The target is a thioredoxin domain-containing protein from Bacillaceae: MKEITRSNWDSVIEQSLDKPYFLYLETPLCGTCKMGKKMLEVAVETIRVQKDENIAVGVSNINEMPELASKYGVTSVPCLLILSRGIVMNRIYALQSAGNIYQLMLKSVEKG

The starting binder is a nanobody, numbered sequentially along its chain: EVQLVESGGGLVQPGGSLRLSCAASGFVSSLKIMGWFRQAPGQEREFVALIDLSDGETDYEDSAKGRFTISRDNAKNTVYLQMNSLKPEDTGVYFCAADPSHFTVYIYFKYWGQGTQVTVSS

Modelled complex:
Amino acid sequence: MKEITRSNWDSVIEQSLDKPYFLYLETPLCGTCKMGKKMLEVAVETIRVQKDENIAVGVSNINEMPELASKYGVTSVPCLLILSRGIVMNRIYALQSAGNIYQLMLKSVEKG
Amino acid sequence: EVQLVESGGGLVQPGGSLRLSCAASGFVSSLKIMGWFRQAPGQEREFVALIDLSDGETDYEDSAKGRFTISRDNAKNTVYLQMNSLKPEDTGVYFCAADPSHFTVYIYFKYWGQGTQVTVSS
């Protein structure tokens, strides 16, 4: 999954214009962030293989981009943001499983 | 309830070194994460370094890597920031902060110190 920083943030906005962008917010010292990132990777790859669909997804260290926390109302990590046209549509704190993420992503893409 | 008191700030020439200390008191056993943040005049407060109090894992802002070291006292009530190779852009008020959860985004950390001034004059 692509690492998102200030230098490539415009690509997130651009990719969110015609389909949902999924932005995973983490920190290096967050153990559950590592587990959630692994589940997210599994879900993304499963969709690519089973549905022939490339999910627009990225990962960002919120400590390096704290402006995202205030802009999008993110209070804790891990957090999966669903963005459309640069606007946050959903904030997901409880990822639960790769299967839950899979269904979430498919529903989001179908709506949009 | 936790109180944080910073010390060790001062005036230093470029290339110099300072060691900041943050003494925690009160219900310190509840704390999971501590760190250092800085604020230059007219700027937002920014992340410098963090330490996980359970396993000692650390993380640093990019410009601090290789120059700054966060560490903790064996008594676990004091955290330090060793700052080497100081540059004028390191100038600012340095705050100690701490939280009972390492999941909290740092701008929402529960406990903050009063700050200590660091000035690197060119």

Every structure and outcome here comes from prediction rather than experiment.

## Mutant 1: I107V

The starting binder is our first template, the design to beat. I107V shortens Ile107 in its CDR3 loop, which grazes target Pro66, Ala69 and Ser70. The change makes a poorer predicted binder, so the template stays. Valine no longer reaches Ser70, though so faint a contact hardly explains the loss.

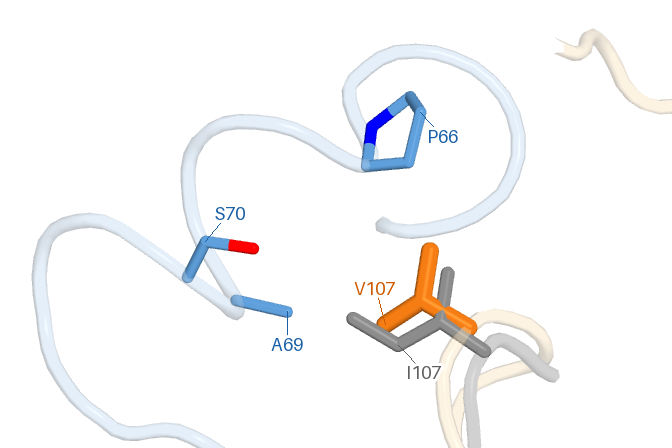
I107V beside target Pro66, Ala69 and Ser70, with the old side chain gray, the new one orange and target residues blue. The close-ups each come from a single predicted structure, whose polar contacts are dashed; the text follows the consensus of the predictions, so the two can differ.

## Mutant 2: F103S

In CDR3, Phe103 rests against target Cys30 and Thr32 and shares a backbone hydrogen bond with Val77. For predicted binding, F103S is beneficial, and this mutant becomes the template. Serine gives up the ring's packing but keeps the backbone bond and adds another to Val77's backbone, while binder Ile33 settles against target Leu29. An available backbone group probably makes this spot better suited to a polar side chain.

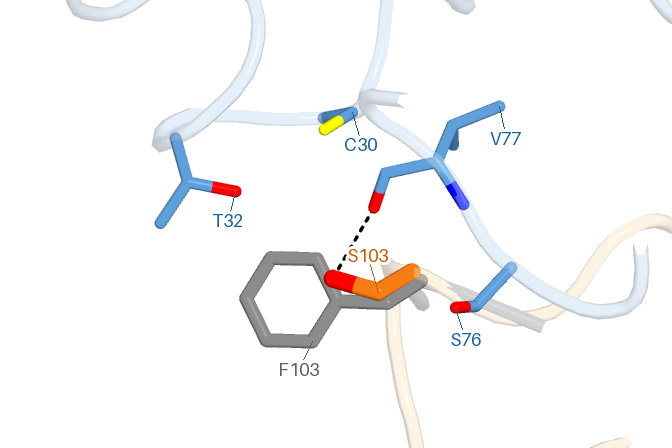
F103S with target Cys30, Thr32 and Val77.

## Mutant 3: I107T

I107T puts a hydroxyl at binder position 107, where isoleucine now lies against target Ala69 and Ser70. The prediction is a probable wash, and the template is unchanged. Threonine only brushes target Pro66 and Ala69. Valine did the same on the earlier template, so the contacts do not explain their different outcomes.

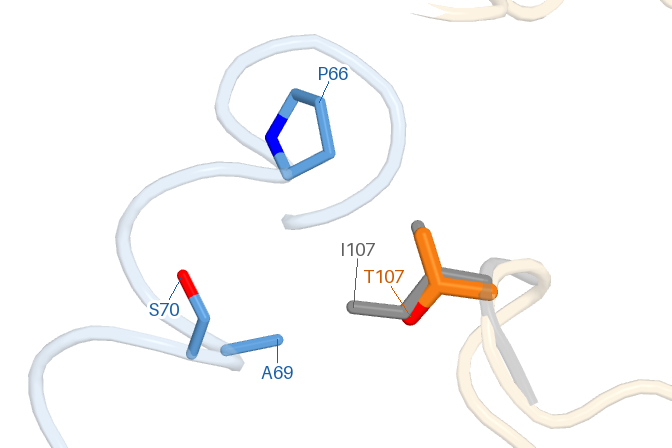
I107T near target Pro66, Ala69 and Ser70.

## Mutant 4: H102A and Y108Q

In CDR3, His102 skims target Thr27, Leu29 and Cys30, while Tyr108 leans on Thr75. If the binder takes on H102A and Y108Q, its engagement will likely be impaired, so neither is kept. Alanine retains the light contacts, but glutamine scarcely reaches Thr75. Losing the ring's broad surface may be the cost, even though binder Val105 gains packing against target Ala69.

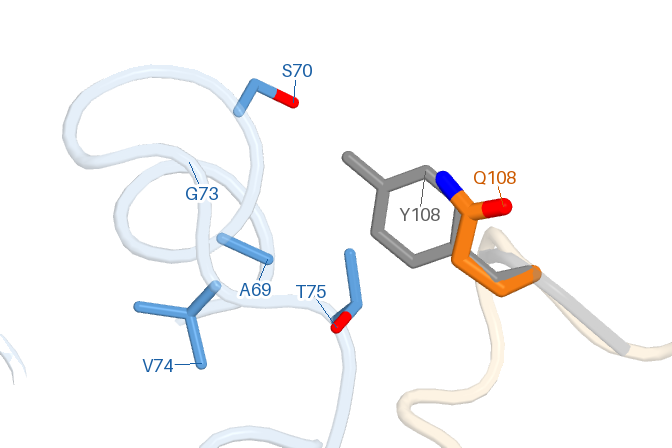
Y108Q beside target Val74 and Thr75.

## Mutant 5: D59G and V105I

Asp59 in CDR2 contacts target Pro28 and Leu29. Val105 in CDR3 nestles among target Ile62, Val74, Thr75 and Ser76, bonding backbone to backbone with Thr75. Together, D59G and V105I make a far poorer predicted binder and are dropped.

Glycine keeps little contact. Isoleucine reaches target Ala69 and Val77 but loses the Thr75 bond, and binder Tyr108 loses its packing there too. Extra bulk may displace the loop, and new contacts from binder Phe47 to target Pro28 and binder Tyr106 to target Asn63 apparently cannot compensate.

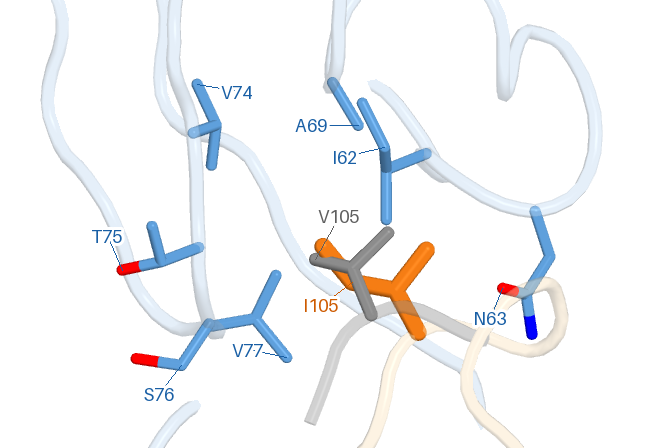
V105I among target Ile62, Ala69 and Val74 through Val77.

## Mutant 6: T104N and Y108F

Binder Thr104 lightly touches target Thr75 and Ser76, and binder Tyr108 rests on Thr75. In terms of computed binding, T104N with Y108F is detrimental, and the template stands. Both new residues keep the old contacts, leaving the loss unexplained. We therefore cannot assume that an aromatic ring alone suffices at 108.

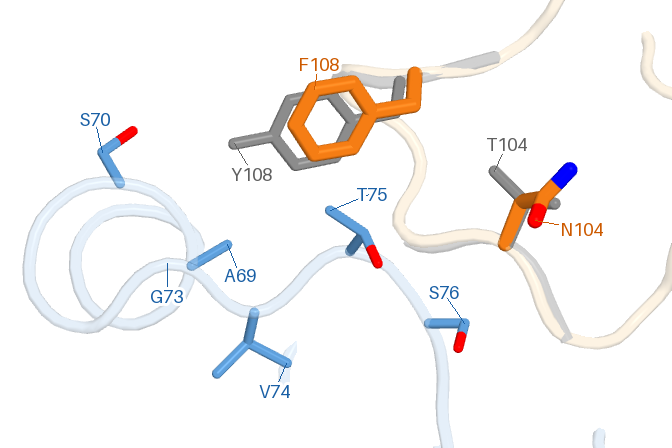
T104N and Y108F near target Val74, Thr75 and Ser76.

## Mutant 7: L50G and Y108P

L50G removes a CDR2 side chain that grazes target Leu29 and Asn63, while Y108P replaces the ring against target Thr75. The result is a probable large impairment, and both are discarded. No reliable bound arrangement emerges. Proline restricts the backbone and glycine loosens it, so either could disturb the binder's shape.

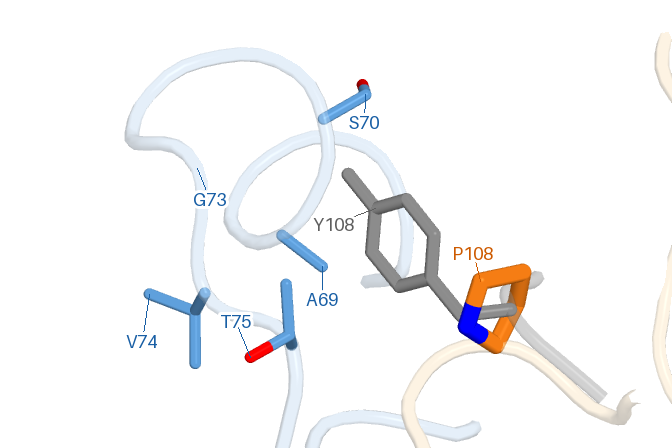
Y108P laid onto the template's pose, near target Val74 and Thr75.

## Mutant 8: Y106P and Y108P

In CDR3, Tyr106 lies against target Asn63 and Pro66, and Tyr108 against target Thr75. With both changed to proline, engagement will likely be severely impaired, so the template holds. The binder cannot be placed with confidence. Removing two rings and two backbone hydrogen-bond donors plausibly costs both contact surface and loop shape.

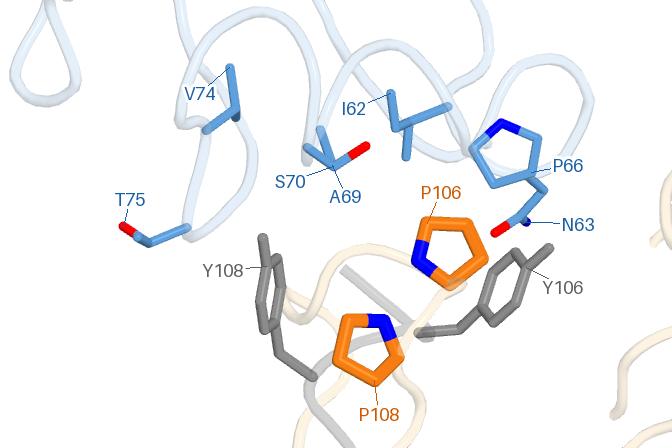
Y106P and Y108P with target Asn63, Pro66 and Thr75.

## Mutant 9: E57D and Y108N

Glu57 in CDR2 touches target Leu29 and forms a salt bridge with Lys34, while binder Tyr108 covers target Thr75. E57D and Y108N yield a much poorer predicted binder and are not retained. The shorter aspartate keeps Leu29 but loses the bridge. Asparagine only skims target Val74 and Thr75, and binder Val105 loses its packing on Val74. Either change could contribute.

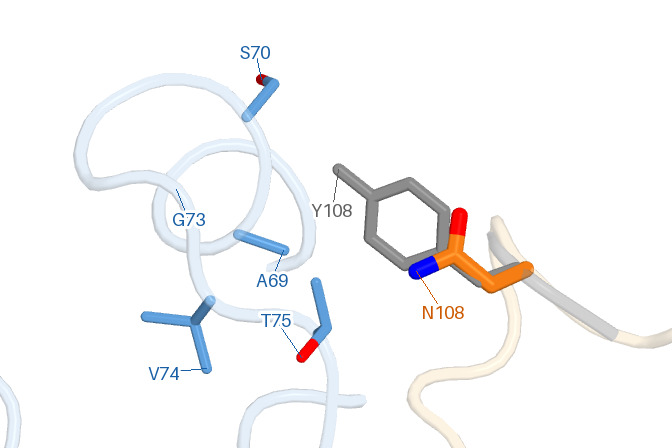
Y108N beside target Val74 and Thr75.

## Mutant 10: D59S and Y106W

Binder Asp59 sits against target Pro28 and Leu29, and binder Tyr106 against target Asn63 and Pro66. As far as predicted binding goes, D59S with Y106W is beneficial, and both join F103S in the template. Each keeps its packing, and tryptophan adds a hydrogen bond to the backbone of Asn63. That bond may help, as may removing a charge beside nonpolar residues, but their effects are not separated.

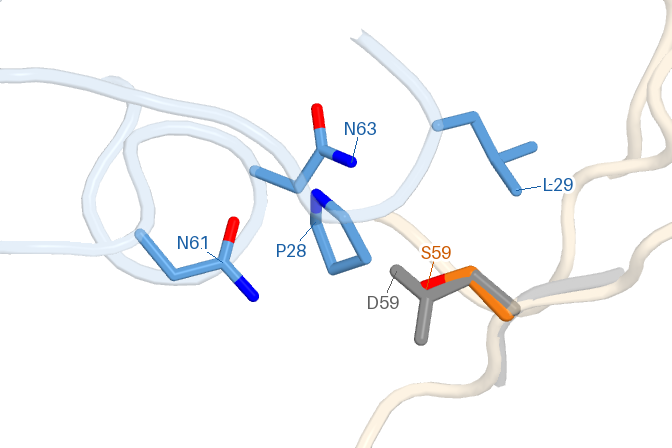
D59S with target Pro28, Leu29, Asn61 and Asn63.

## Mutant 11: E57D

Now E57D comes alone. In this template, binder Glu57 contacts target Leu29 without bridging to Lys34. The change is a probable wash and is not adopted. Aspartate still meets Leu29. This points toward Y108N as the trouble in mutant 9, although that template had a salt bridge to lose.

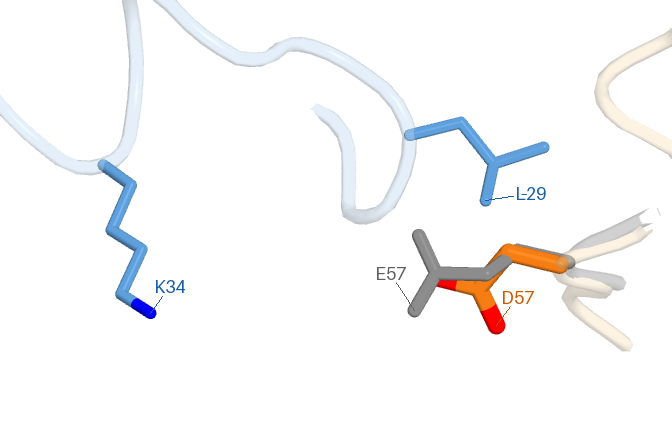
E57D near target Leu29 and Lys34.

## Mutant 12: S103D and Y108P

Binder Ser103 hydrogen-bonds to the backbone of target Val77, and binder Tyr108 lies on target Thr75. With S103D and Y108P, engagement is expected to suffer greatly, and the template stays. There is no dependable pose to inspect. Every mutant carrying Y108P behaves this way, so proline is the likelier cause and aspartate cannot be judged.

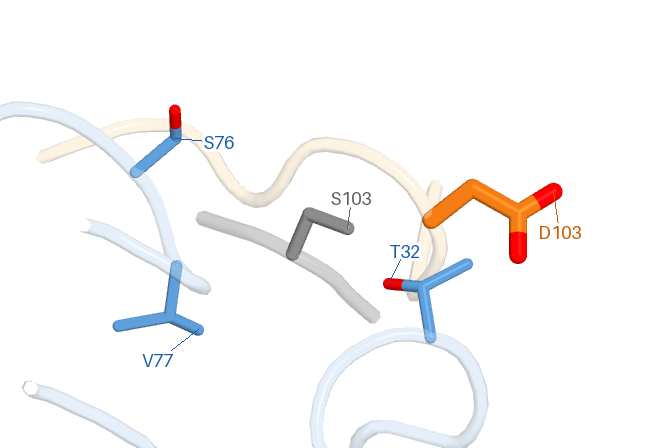
S103D laid onto the template's pose, beside target Thr32, Ser76 and Val77.

## Mutant 13: E57M

E57M replaces the binder's glutamate against target Leu29 with an uncharged, flexible side chain. The mutant is predicted to be an equivalent binder, so Glu57 remains. Methionine only grazes Leu29, suggesting that neither charge nor close packing matters much here in this template.

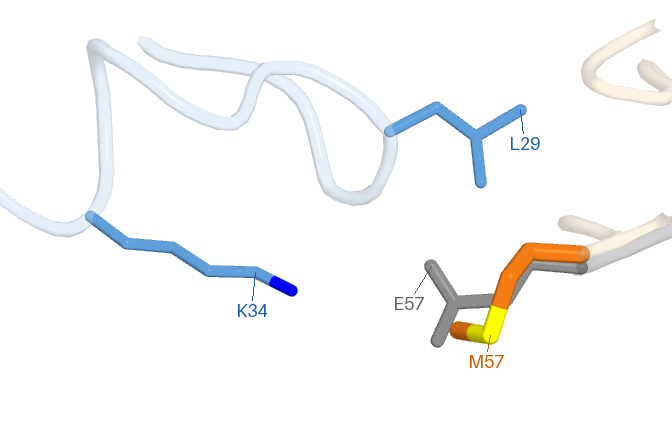
E57M near target Leu29 and Lys34.

## Mutant 14: T58F and W106F

Thr58 in CDR2 brushes target Leu29, while binder Trp106 rests on target Asn63 and Pro66 and bonds to Asn63's backbone. For modelled binding, T58F with W106F is detrimental, and neither carries forward. Phe58 stays peripheral, and binder Ile107 gains packing on target Ser70. Phe106 keeps its packing but lacks tryptophan's ring NH and loses the hydrogen bond, a plausible reason for the decline.

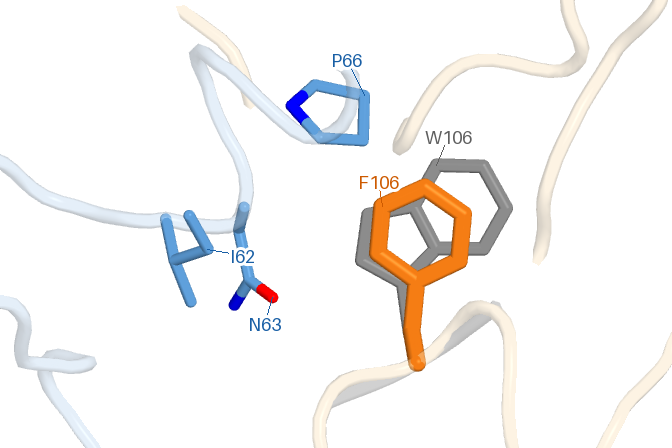
W106F with target Ile62, Asn63 and Pro66.

## Mutant 15: V105L and W106Y

Binder Val105 now contacts target Ile62, Ala69, Thr75 and Ser76, with its backbone bond to Thr75. Binder Trp106 holds target Asn63 and Pro66. V105L with W106Y is a probable large impairment, leaving the template as it is. Much of the packing survives, but the hydrogen bonds to Thr75 and Asn63 both vanish. As with isoleucine, a larger residue at 105 may keep the backbones apart.

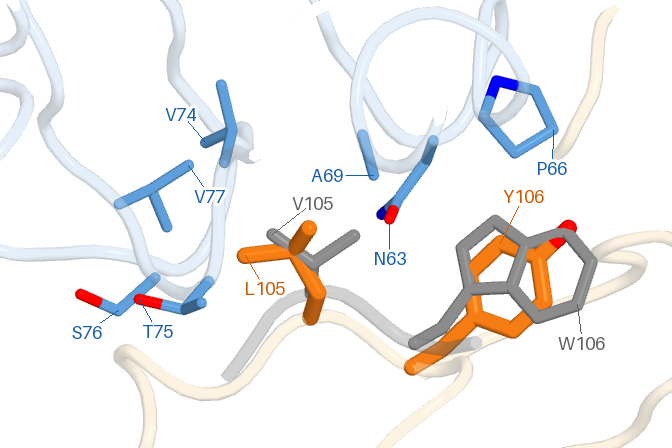
V105L and W106Y among target Asn63, Pro66, Val74, Thr75 and Ser76.

## Mutant 16: D52Q and Y108T

Asp52 in CDR2 just reaches target Leu29, and binder Tyr108 leans on target Thr75. If the binder adopts D52Q and Y108T, engagement will likely be far weaker, so both are set aside. Glutamine remains marginal, threonine hardly meets Thr75, and binder Ser103 loses its additional bond to target Val77. Tyrosine may thus help position the rest of CDR3.

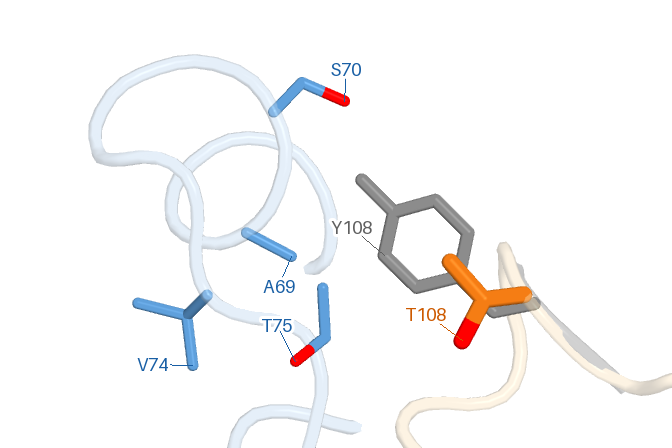
Y108T beside target Val74 and Thr75.

## Mutant 17: H102L and S103Q

Binder His102 skims target Thr27, Leu29 and Cys30, while binder Ser103 bonds to target Val77. Relative to the template, H102L and S103Q make a better predicted binder, and both are kept. Leucine's contacts stay light. Glutamine preserves the Val77 bonds, packs against that residue and adds a hydrogen bond to target Thr32. Its longer polar reach is a likely explanation, though leucine may contribute.

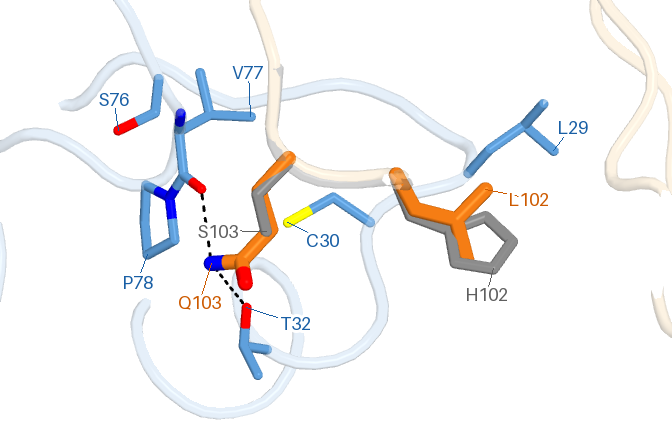
H102L and S103Q with target Leu29, Cys30, Thr32 and Val77.

## What the predictions favor

Mutant 17 is the best design overall, with a confidently modelled interface and far better predicted binding than the start. It carries D59S, H102L, F103Q and Y106W: EVQLVESGGGLVQPGGSLRLSCAASGFVSSLKIMGWFRQAPGQEREFVALIDLSDGETSYEDSAKGRFTISRDNAKNTVYLQMNSLKPEDTGVYFCAADPSLQTVWIYFKYWGQGTQVTVSS

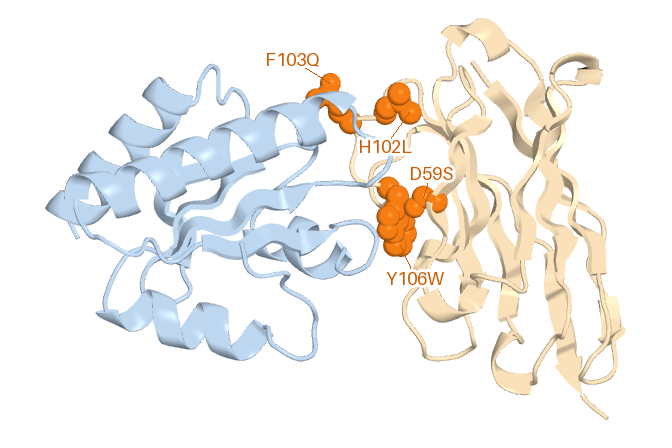
The whole final complex, with the target pale blue, the binder pale orange and side chains that differ from the start as orange spheres.

CDR3 carries this interface, largely by hydrogen-bonding to the target's backbone. The predictions favor a neutral polar residue at binder position 103, particularly glutamine reaching target Thr32 and Val77. At 105 they favor valine, which fits against target Ile62 while allowing the backbone bond to Thr75. They favor tryptophan at 106, for packing and bonding at target Asn63, and tyrosine at 108 against target Thr75. In CDR2, serine suits position 59 beside target Pro28 and Leu29, while 57 tolerates variety.

The predictions argue against enlarging binder Val105, putting proline at 106 or 108, putting glycine at 50 or 59, and replacing Tyr108. All these warnings come from paired changes, and the most consistent is to keep Tyr108, since every mutant without it is predicted to bind less well.